# Tuning a nanobody against an Aquimarina cytoskeletal protein

The starting design was a 115-residue nanobody (VHH) with no well-defined position on its target, a polymer-forming cytoskeletal protein from Aquimarina, or possibly one domain of it. Every structure here was computed, and every statement about binding was inferred from those models rather than measured.

Target sequence: MKDFTLVTEEELNQRINTKSLLPSEGDYGLDCLYYKGDLEIDNHWLFDDSFYEIADQFPEAEIGTIAIEGNLTIKGNLQISDRVFCLVITGNINCENYETFETEVYLGGNLKAKTFRDNDSLTTVKGELLVEKIYKPYEY

Starting nanobody: QVQLQESGGGLVQAGGSLRLSCAASGSGRVRSRRTWYRQAPGKQREWVATMYRFGSTDYASSVEGRFTLSRDNAKNTVYLQMNSLKPEDTAVYYCNLYSRGVEYWGQGTQVTVSS

A model of the two together, with the target as the first chain:
Amino acid sequence: MKDFTLVTEEELNQRINTKSLLPSEGDYGLDCLYYKGDLEIDNHWLFDDSFYEIADQFPEAEIGTIAIEGNLTIKGNLQISDRVFCLVITGNINCENYETFETEVYLGGNLKAKTFRDNDSLTTVKGELLVEKIYKPYEY
Amino acid sequence: QVQLQESGGGLVQAGGSLRLSCAASGSGRVRSRRTWYRQAPGKQREWVATMYRFGSTDYASSVEGRFTLSRDNAKNTVYLQMNSLKPEDTAVYYCNLYSRGVEYWGQGTQVTVSS
């Protein structure tokens, strides 16, 4: 299983400078999961299923932010529900279809996908948005 | 875990204004979706307005143009500014916080608009 570290929002800021990088300053009043390194997900990362599998390892915490200091590669689709408040990737994201709901997303690198849909999210991509098609919010 | 406290209700004459507050305490959840509902005696609870996580708002047609949502994230508080009040706005106003599949409710605050 992936070796995420439970950290506070202040500790996350000390590690990857979230207060200055994020429009929210990373201030949600919730706990964070932090991973250093490249992470590869061999399947889809859909809604809350993958999040809860990881978050259940920390039953005393209320996890609102997931942070990866590295690259995230998902061999399938990325779909993040409104139960994840914030996703921080210091490197690149690579996936098939990208969809988020009311999520603050920061990417330090590029987003590469076939499709992109951002439903009322706050998305910052410092690199390039390398997608074949951009959908309007909630347009299916 | 999360406690909501509404305040700012009271008695006001038609055409007047009130500002309701919904403060959240306990566990964090800053920027969580906040919704106002109201319930008049003998009626079903009615949706009034919603403040979404990143600041967009939506209003019931009966209040649009008269009521305005705002928030103060440092205080974890959402405000409902109610202008041009009418007797039909008389109700107990409830604040709802939705976060991570869970709803939290306040105890309500009475708004009475006299003609």

Numbering is sequential along each chain rather than following an antibody scheme. All mutations were in the binder, and each variant was compared with the parent sequence, meaning the best design up to that point.

## The binder's CDR loops

The first variant, R33N + R53F, replaced arginines in CDR1 and CDR2, neither of which had assignable contacts. It scored below the starting design and also lacked a reliable pose, so no contact explained the difference.

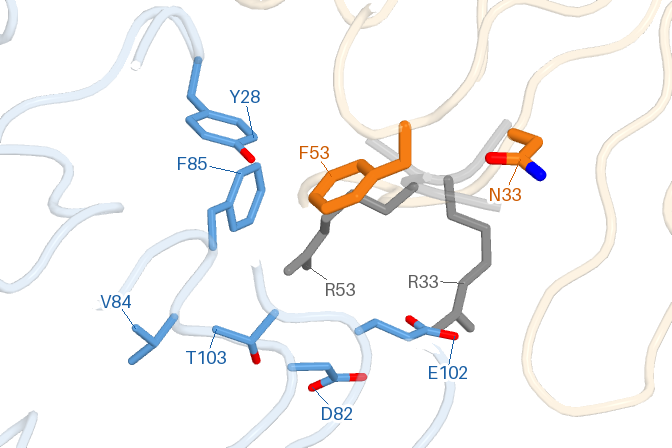
R33N and R53F near target Y28, D82, F85 and E102, with old side chains in gray, new ones in orange and target residues in blue. Throughout, dashed lines are the polar contacts of just the one model drawn; the description keeps to bonds found in a majority of the models.

V30P + F54N changed a CDR1 valine and a CDR2 phenylalanine, both without known partners. Predicted affinity fell. The binder's placement remained uncertain, leaving no structural explanation.

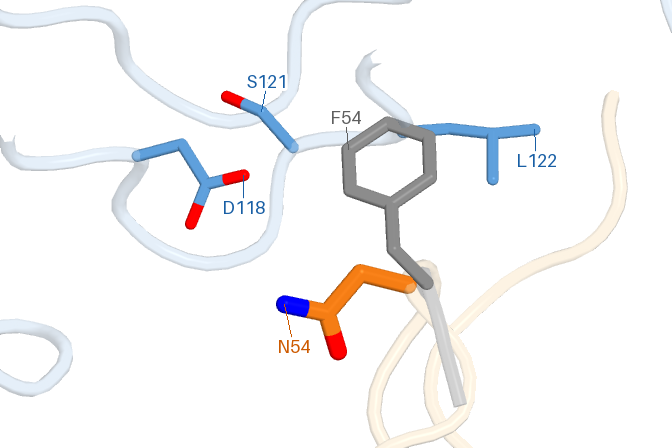
F54N near target D118, S121 and L122, with the old binder laid onto the new pose.

R31E + Y52G + E103Y altered each CDR of the same unplaced binder. The modelled interaction got weaker, again without a trustworthy pose, and the starting design remained the parent sequence.

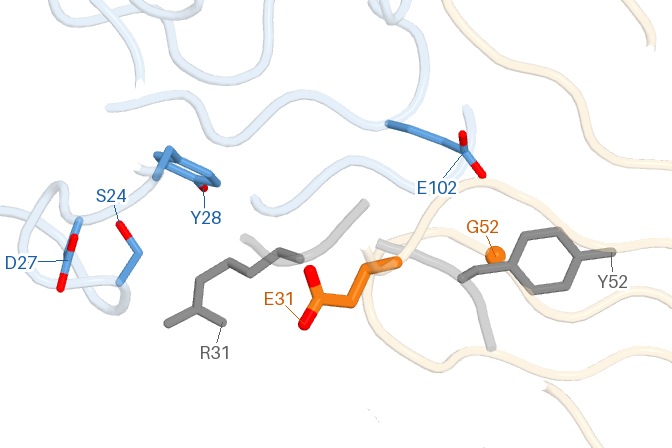
R31E and Y52G with target S24, D27, Y28 and E102.

Y52K alone replaced the CDR2 tyrosine, which still had no defined contacts. Predicted affinity rose sharply, and a confident pose appeared. K52 lay against target E102 and D120 and formed a salt bridge with D120. A flexible, positively charged side chain suits such an acidic patch and probably helped fix the binder's orientation. Y52K was carried forward.

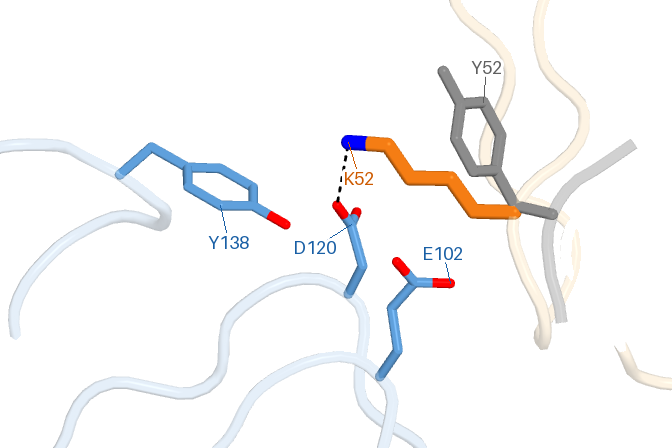
Y52K with target E102, D120 and Y138.

## Around target E62, D82 and F85

R29K + R100L came next. Binder R29, in CDR1, had formed a salt bridge with target E62. Binder R100, in CDR3, had rested on target L30, E62 and F85 and hydrogen-bonded to the backbone of I63.

The pair was expected to enhance affinity, and both mutations were kept. K29 preserved the salt bridge, while L100 contacted target E62, R83 and F85, although binder Y98 lost its hydrogen bond and packing with target D82. Leucine may suit a spot beside an aromatic ring and a target arginine, but neither mutation was tested alone.

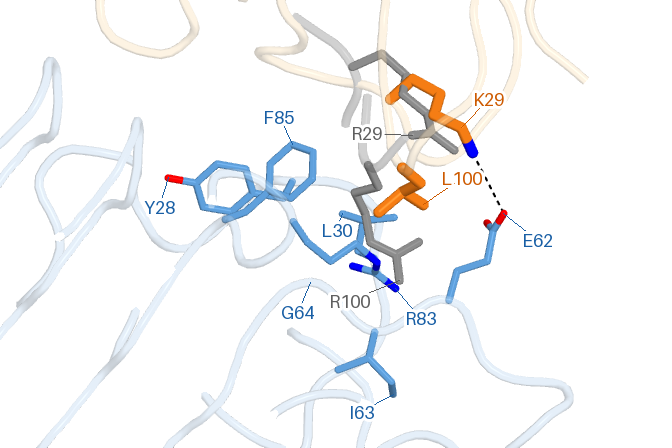
R100L and R29K with target L30, E62, I63, R83 and F85.

In S32L + R33W + F54I, the outgoing S32 had only grazed target F85, while R33 had formed salt bridges with target D82 and E102. Binder F54 had been nestled among target Y28, E102, T103, E104, S121 and L122.

This variant scored far below the parent sequence and could no longer be placed with confidence. Removing a positive charge and a well-packed ring together was a plausible cause, though their shares could not be separated.

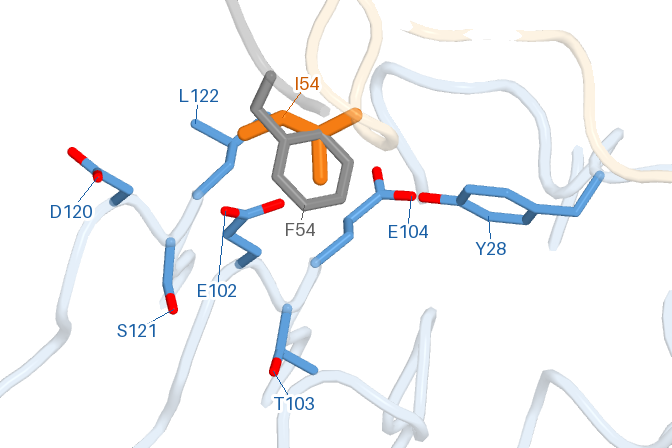
F54I with target Y28, E102, T103, E104, S121 and L122.

Y98F + L100P changed CDR3, where Y98 had lightly touched target D82 and L100 had sat against target E62, R83 and F85. The combination was predicted to destabilize the complex. F98 had no lasting contact, and P100 reached only R83. Binder R53 gained packing on target E102, but binder R31 lost a hydrogen bond to the backbone of target S24. Proline's short reach, its backbone restriction and the missing tyrosine hydroxyl could each have contributed.

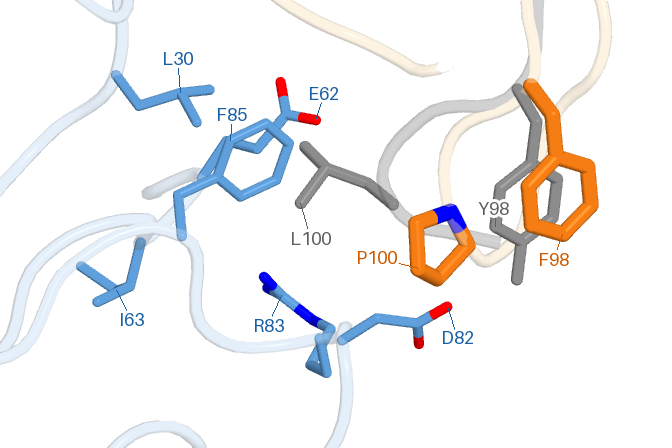
L100P and Y98F with target L30, E62, D82, R83 and F85.

S32G + Y98R replaced two residues with marginal contacts, S32 to target F85 and Y98 to target D82. The modelled interaction got stronger, and this became the parent sequence.

G32 made no persistent contact, while R98 formed a salt bridge with D82. Elsewhere, binder K29 packed against target E62, and binder R53 gained hydrogen bonds to target Y28 and the F85 backbone. Binder V30 lost touch with target Y28, as did binder R31 with target S24. The gain could have come from the new charge pair or from glycine letting CDR1 resettle.

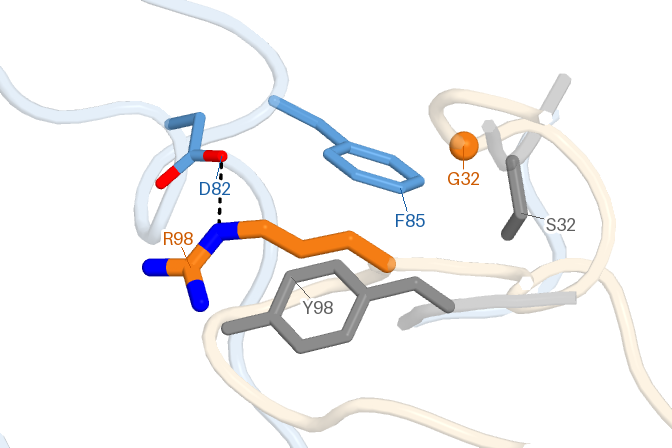
Y98R and S32G with target D82 and F85.

## Around target Y28, E102 and D120

R33W + R53I + S56V replaced three polar binder residues. R33 had formed a salt bridge with target E102, and S56 a hydrogen bond with target D120. R53 had packed against target Y28, F85 and E102, hydrogen-bonding to the Y28 side chain and the backbone of the other two.

Predicted affinity fell steeply, and the binder adopted a different pose. W33 only brushed target D120, I53 lay against E102 and V56 against P23. Hydrophobic side chains cannot supply the charges and hydrogen bonds that carboxylates favor, which may be why the binder shifted.

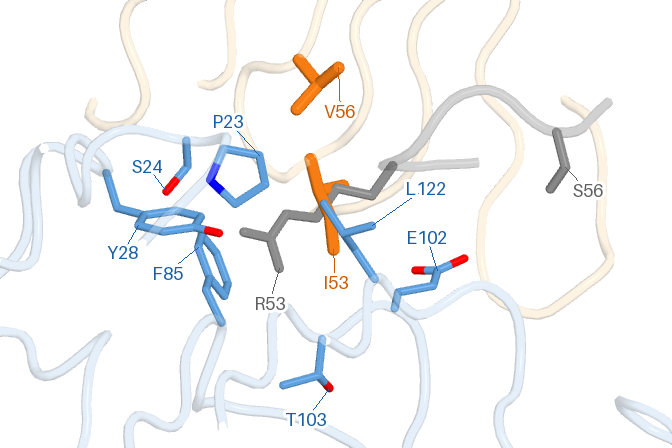
R53I and S56V with target P23, Y28, F85 and E102.

R33N + F54E + L100A involved R33's salt bridge to target E102, F54's seat on target E102, T103, E104, S121 and L122, and L100's packing with target L30, E62, R83 and F85. It was expected to reduce affinity greatly, and no dependable pose remained. The variant removed a positive charge, shrank a hydrophobic side chain and introduced a glutamate where the ring had faced target glutamates. Any of these might have contributed.

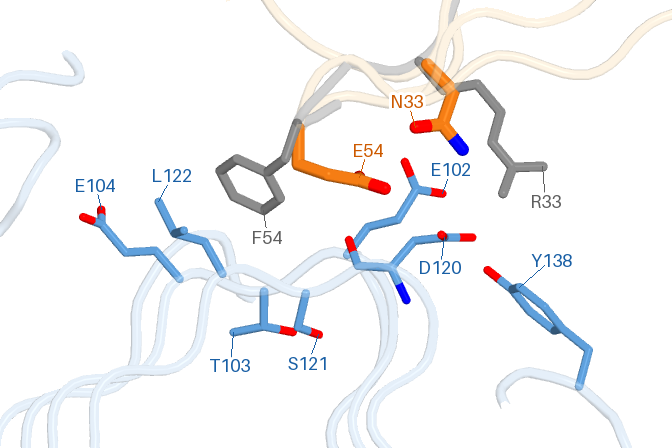
F54E and R33N with target E102, E104, D120 and L122, the variant laid onto the earlier design's pose.

R31K + R53M + R98Y exchanged three arginines. Binder R31 had touched target Y28 and hydrogen-bonded to the backbone of target D27. Binder R53 had its network with target Y28, F85 and E102, and R98 had its salt bridge to target D82.

The variant scored above the parent sequence, and all three mutations were carried forward. K31 lay against target Y28 and F85. M53 retained the packing on Y28, F85 and E102, plus the hydrogen bond from its own backbone to E102. The restored Y98 both packed against D82 and hydrogen-bonded to it, and binder S27 gained a hydrogen bond to target E62.

Flexible chains appeared to fit the aromatic patch well, and the arginines' polar contacts were evidently dispensable in this combination. No single mutation could be credited.

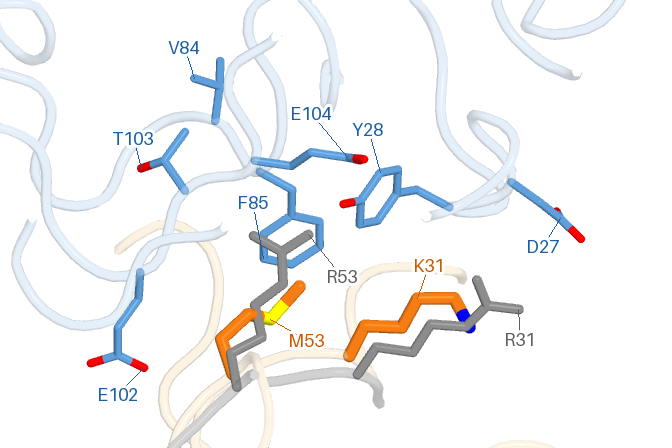
R53M and R31K with target D27, Y28, F85 and E102.

K31L + R33K + F54L made chemically milder changes. Binder K31 had rested on target Y28 and F85, R33 had paired with target E102, and F54 had spanned target E102, T103, E104, S121 and L122.

The modelled interaction got much weaker. L31 and K33 reproduced their predecessors' contacts, but L54 no longer reached E104 or L122, and binder S56 lost its hydrogen bond to target D120. That made the smaller side chain at 54 the leading suspect, although it was not isolated.

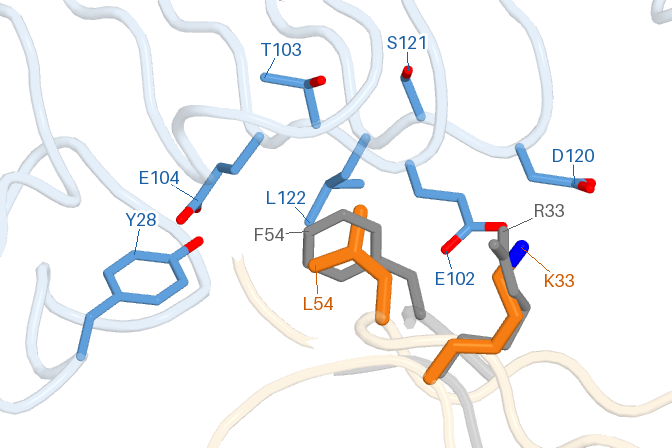
F54L and R33K with target E102, T103, E104, D120 and L122.

K52Y put the original tyrosine in place of the lysine that had packed against target E102 and D120 and formed a salt bridge with D120. Predicted affinity fell. Y52 touched the same residues but could not make the salt bridge. Binder R33 gained packing on E102, while binder S27 lost its bond to target E62. Together with the earlier Y52K result, this suggested that charge mattered here beyond simply filling the space.

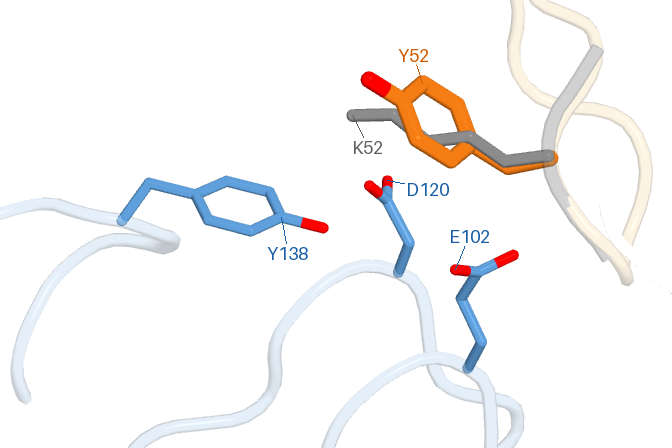
K52Y with target E102, D120 and Y138.

## CDR1 and its neighbors across the interface

G28M + K31F enlarged two CDR1 residues. Binder G28 had skimmed target Y28, G29, L30 and F85, and binder K31 had lain against target Y28 and F85.

The pair was predicted to destabilize the complex. M28 made only faint contact with target G29, F31 kept the lysine's partners, and the bond from binder S27 to target E62 disappeared. The extra bulk found no new partners and may have displaced the loop.

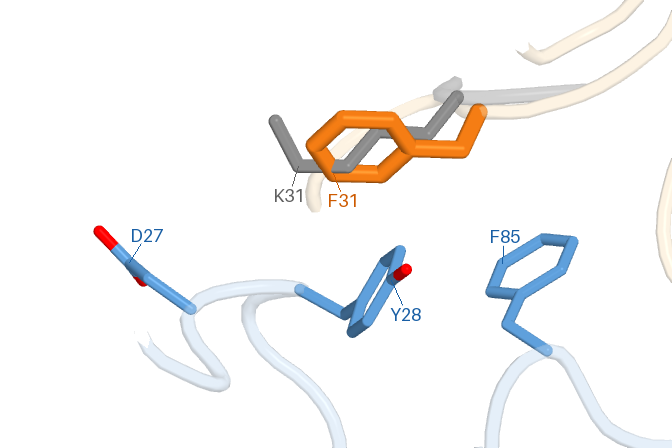
K31F with target D27, Y28 and F85.

G28I + F54Y replaced the same lightly touching glycine and added a hydroxyl to the ring seated between target E102 and L122. It scored far below the parent sequence, and the pose changed. Binder I28 now met target R83, while Y54 retained only L122. Either a branched residue in CDR1 or the hydroxyl in a close-fitting site could have forced the move.

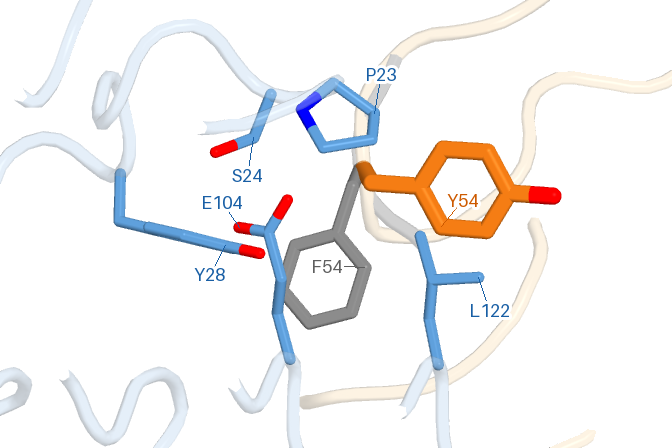
F54Y with target P23, Y28, E104 and L122, the old binder laid onto the new pose.

K31Y + K52Y exchanged the binder lysine on target Y28 and F85 and the one paired with target D120. Predicted affinity dropped sharply.

Y31 kept its packing and added a hydrogen bond to the backbone of target D27, while Y52 again packed without a salt bridge. Binder R33 gained packing on target E102, but target E62 lost both its hydrogen bond from binder S27 and its packing with binder K29. Since K52Y alone had cost less, Y31 probably added a penalty, perhaps by shifting CDR1 or removing more positive charge.

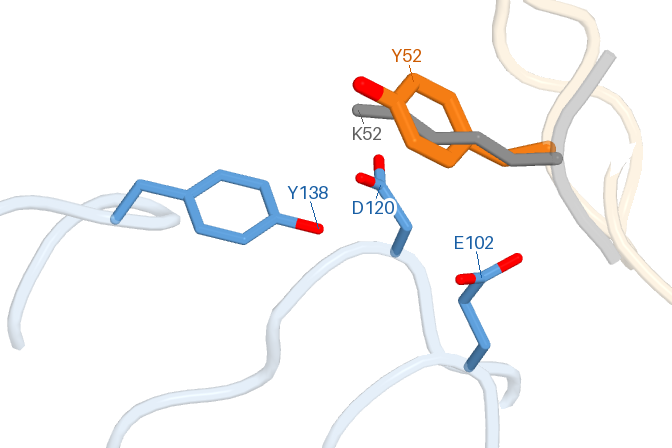
K52Y, from the variant also carrying K31Y, with target E102, D120 and Y138.

K29R + K52Y + Y98R changed the binder's partners for three target acids: K29 and K52 had formed salt bridges with E62 and D120, and Y98 a hydrogen bond with D82. The combination was expected to reduce affinity.

R29 kept the E62 contacts, and R98 formed a salt bridge with D82 but came close to the like-charged target R83. Y52 lacked the D120 bridge, with the same changes at binder R33 and S27 as before. K52Y alone could account for the decline, so the arginines' effects remained unclear.

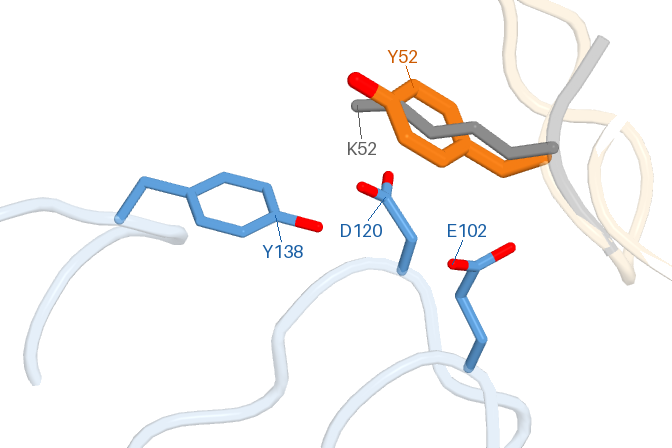
K52Y, from the variant also carrying K29R and Y98R, with target E102, D120 and Y138.

M53R + L100G replaced the methionine lying on target Y28, F85 and E102 and the leucine lying on target R83, V84 and F85. The modelled interaction weakened greatly.

R53 hydrogen-bonded to the backbones of target D82 and E102 and packed against D82, F85 and E102, but not Y28. G100 scarcely reached R83, and target E62 lost its hydrogen bond from binder S27 and its packing with binder K29. Arginine at 53 had been compatible with earlier parents, so losing the leucine seemed the likelier cause, though this was not tested alone.

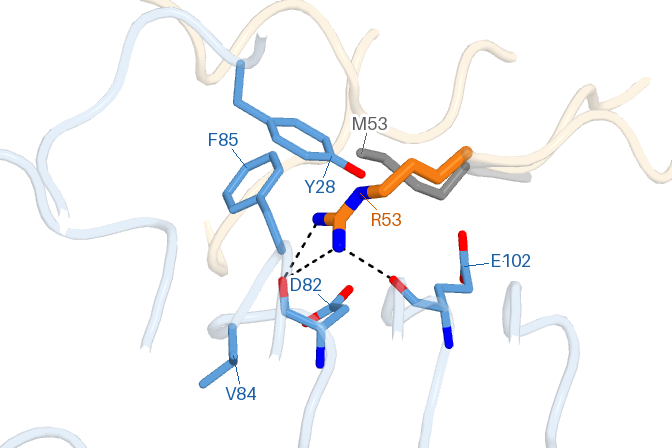
M53R with target Y28, D82, F85 and E102.

## What this target wants from a binder

The best design carried R29K + R31K + S32G + Y52K + R53M + R100L, with Y98 back in its original form. It scored far above the start and had a confidently predicted interface.

Final nanobody: QVQLQESGGGLVQAGGSLRLSCAASGSGKVKGRRTWYRQAPGKQREWVATMKMFGSTDYASSVEGRFTLSRDNAKNTVYLQMNSLKPEDTAVYYCNLYSLGVEYWGQGTQVTVSS

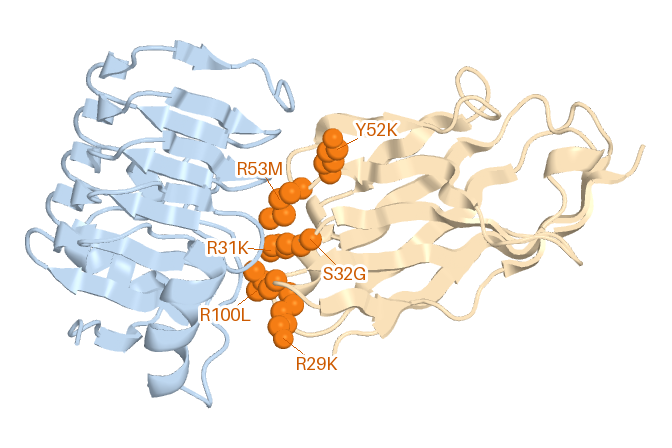
The whole final complex, with the target in pale blue, the binder in pale orange and side chains that differ from the start as orange spheres.

The predictions favored positive charges facing the acidic residues of this mostly loop-built site. Binder K52 against target D120 had the clearest support, having been tested alone in both directions. Binder K29 and R33 supplied salt bridges to target E62 and E102. Hydroxyls completed the polar contacts, with binder S27, S56 and Y98 bonding to target E62, D120 and D82, respectively.

Between those charges, the models favored well-fitted packing. Binder K31 and M53 laid flexible chains on target Y28 and F85, and binder L100 covered target R83, V84 and F85. Binder F54 spanned target E102 to E104, S121 and L122, and every variant that replaced it scored lower, though always alongside other mutations.

The predictions argued against removing the charge at binder position 52. Less directly, since these changes came in combinations, they disfavored a neutral residue at 33, any substitute for F54, a smaller residue at 100, a bulky one at 28 and an aromatic ring at 31.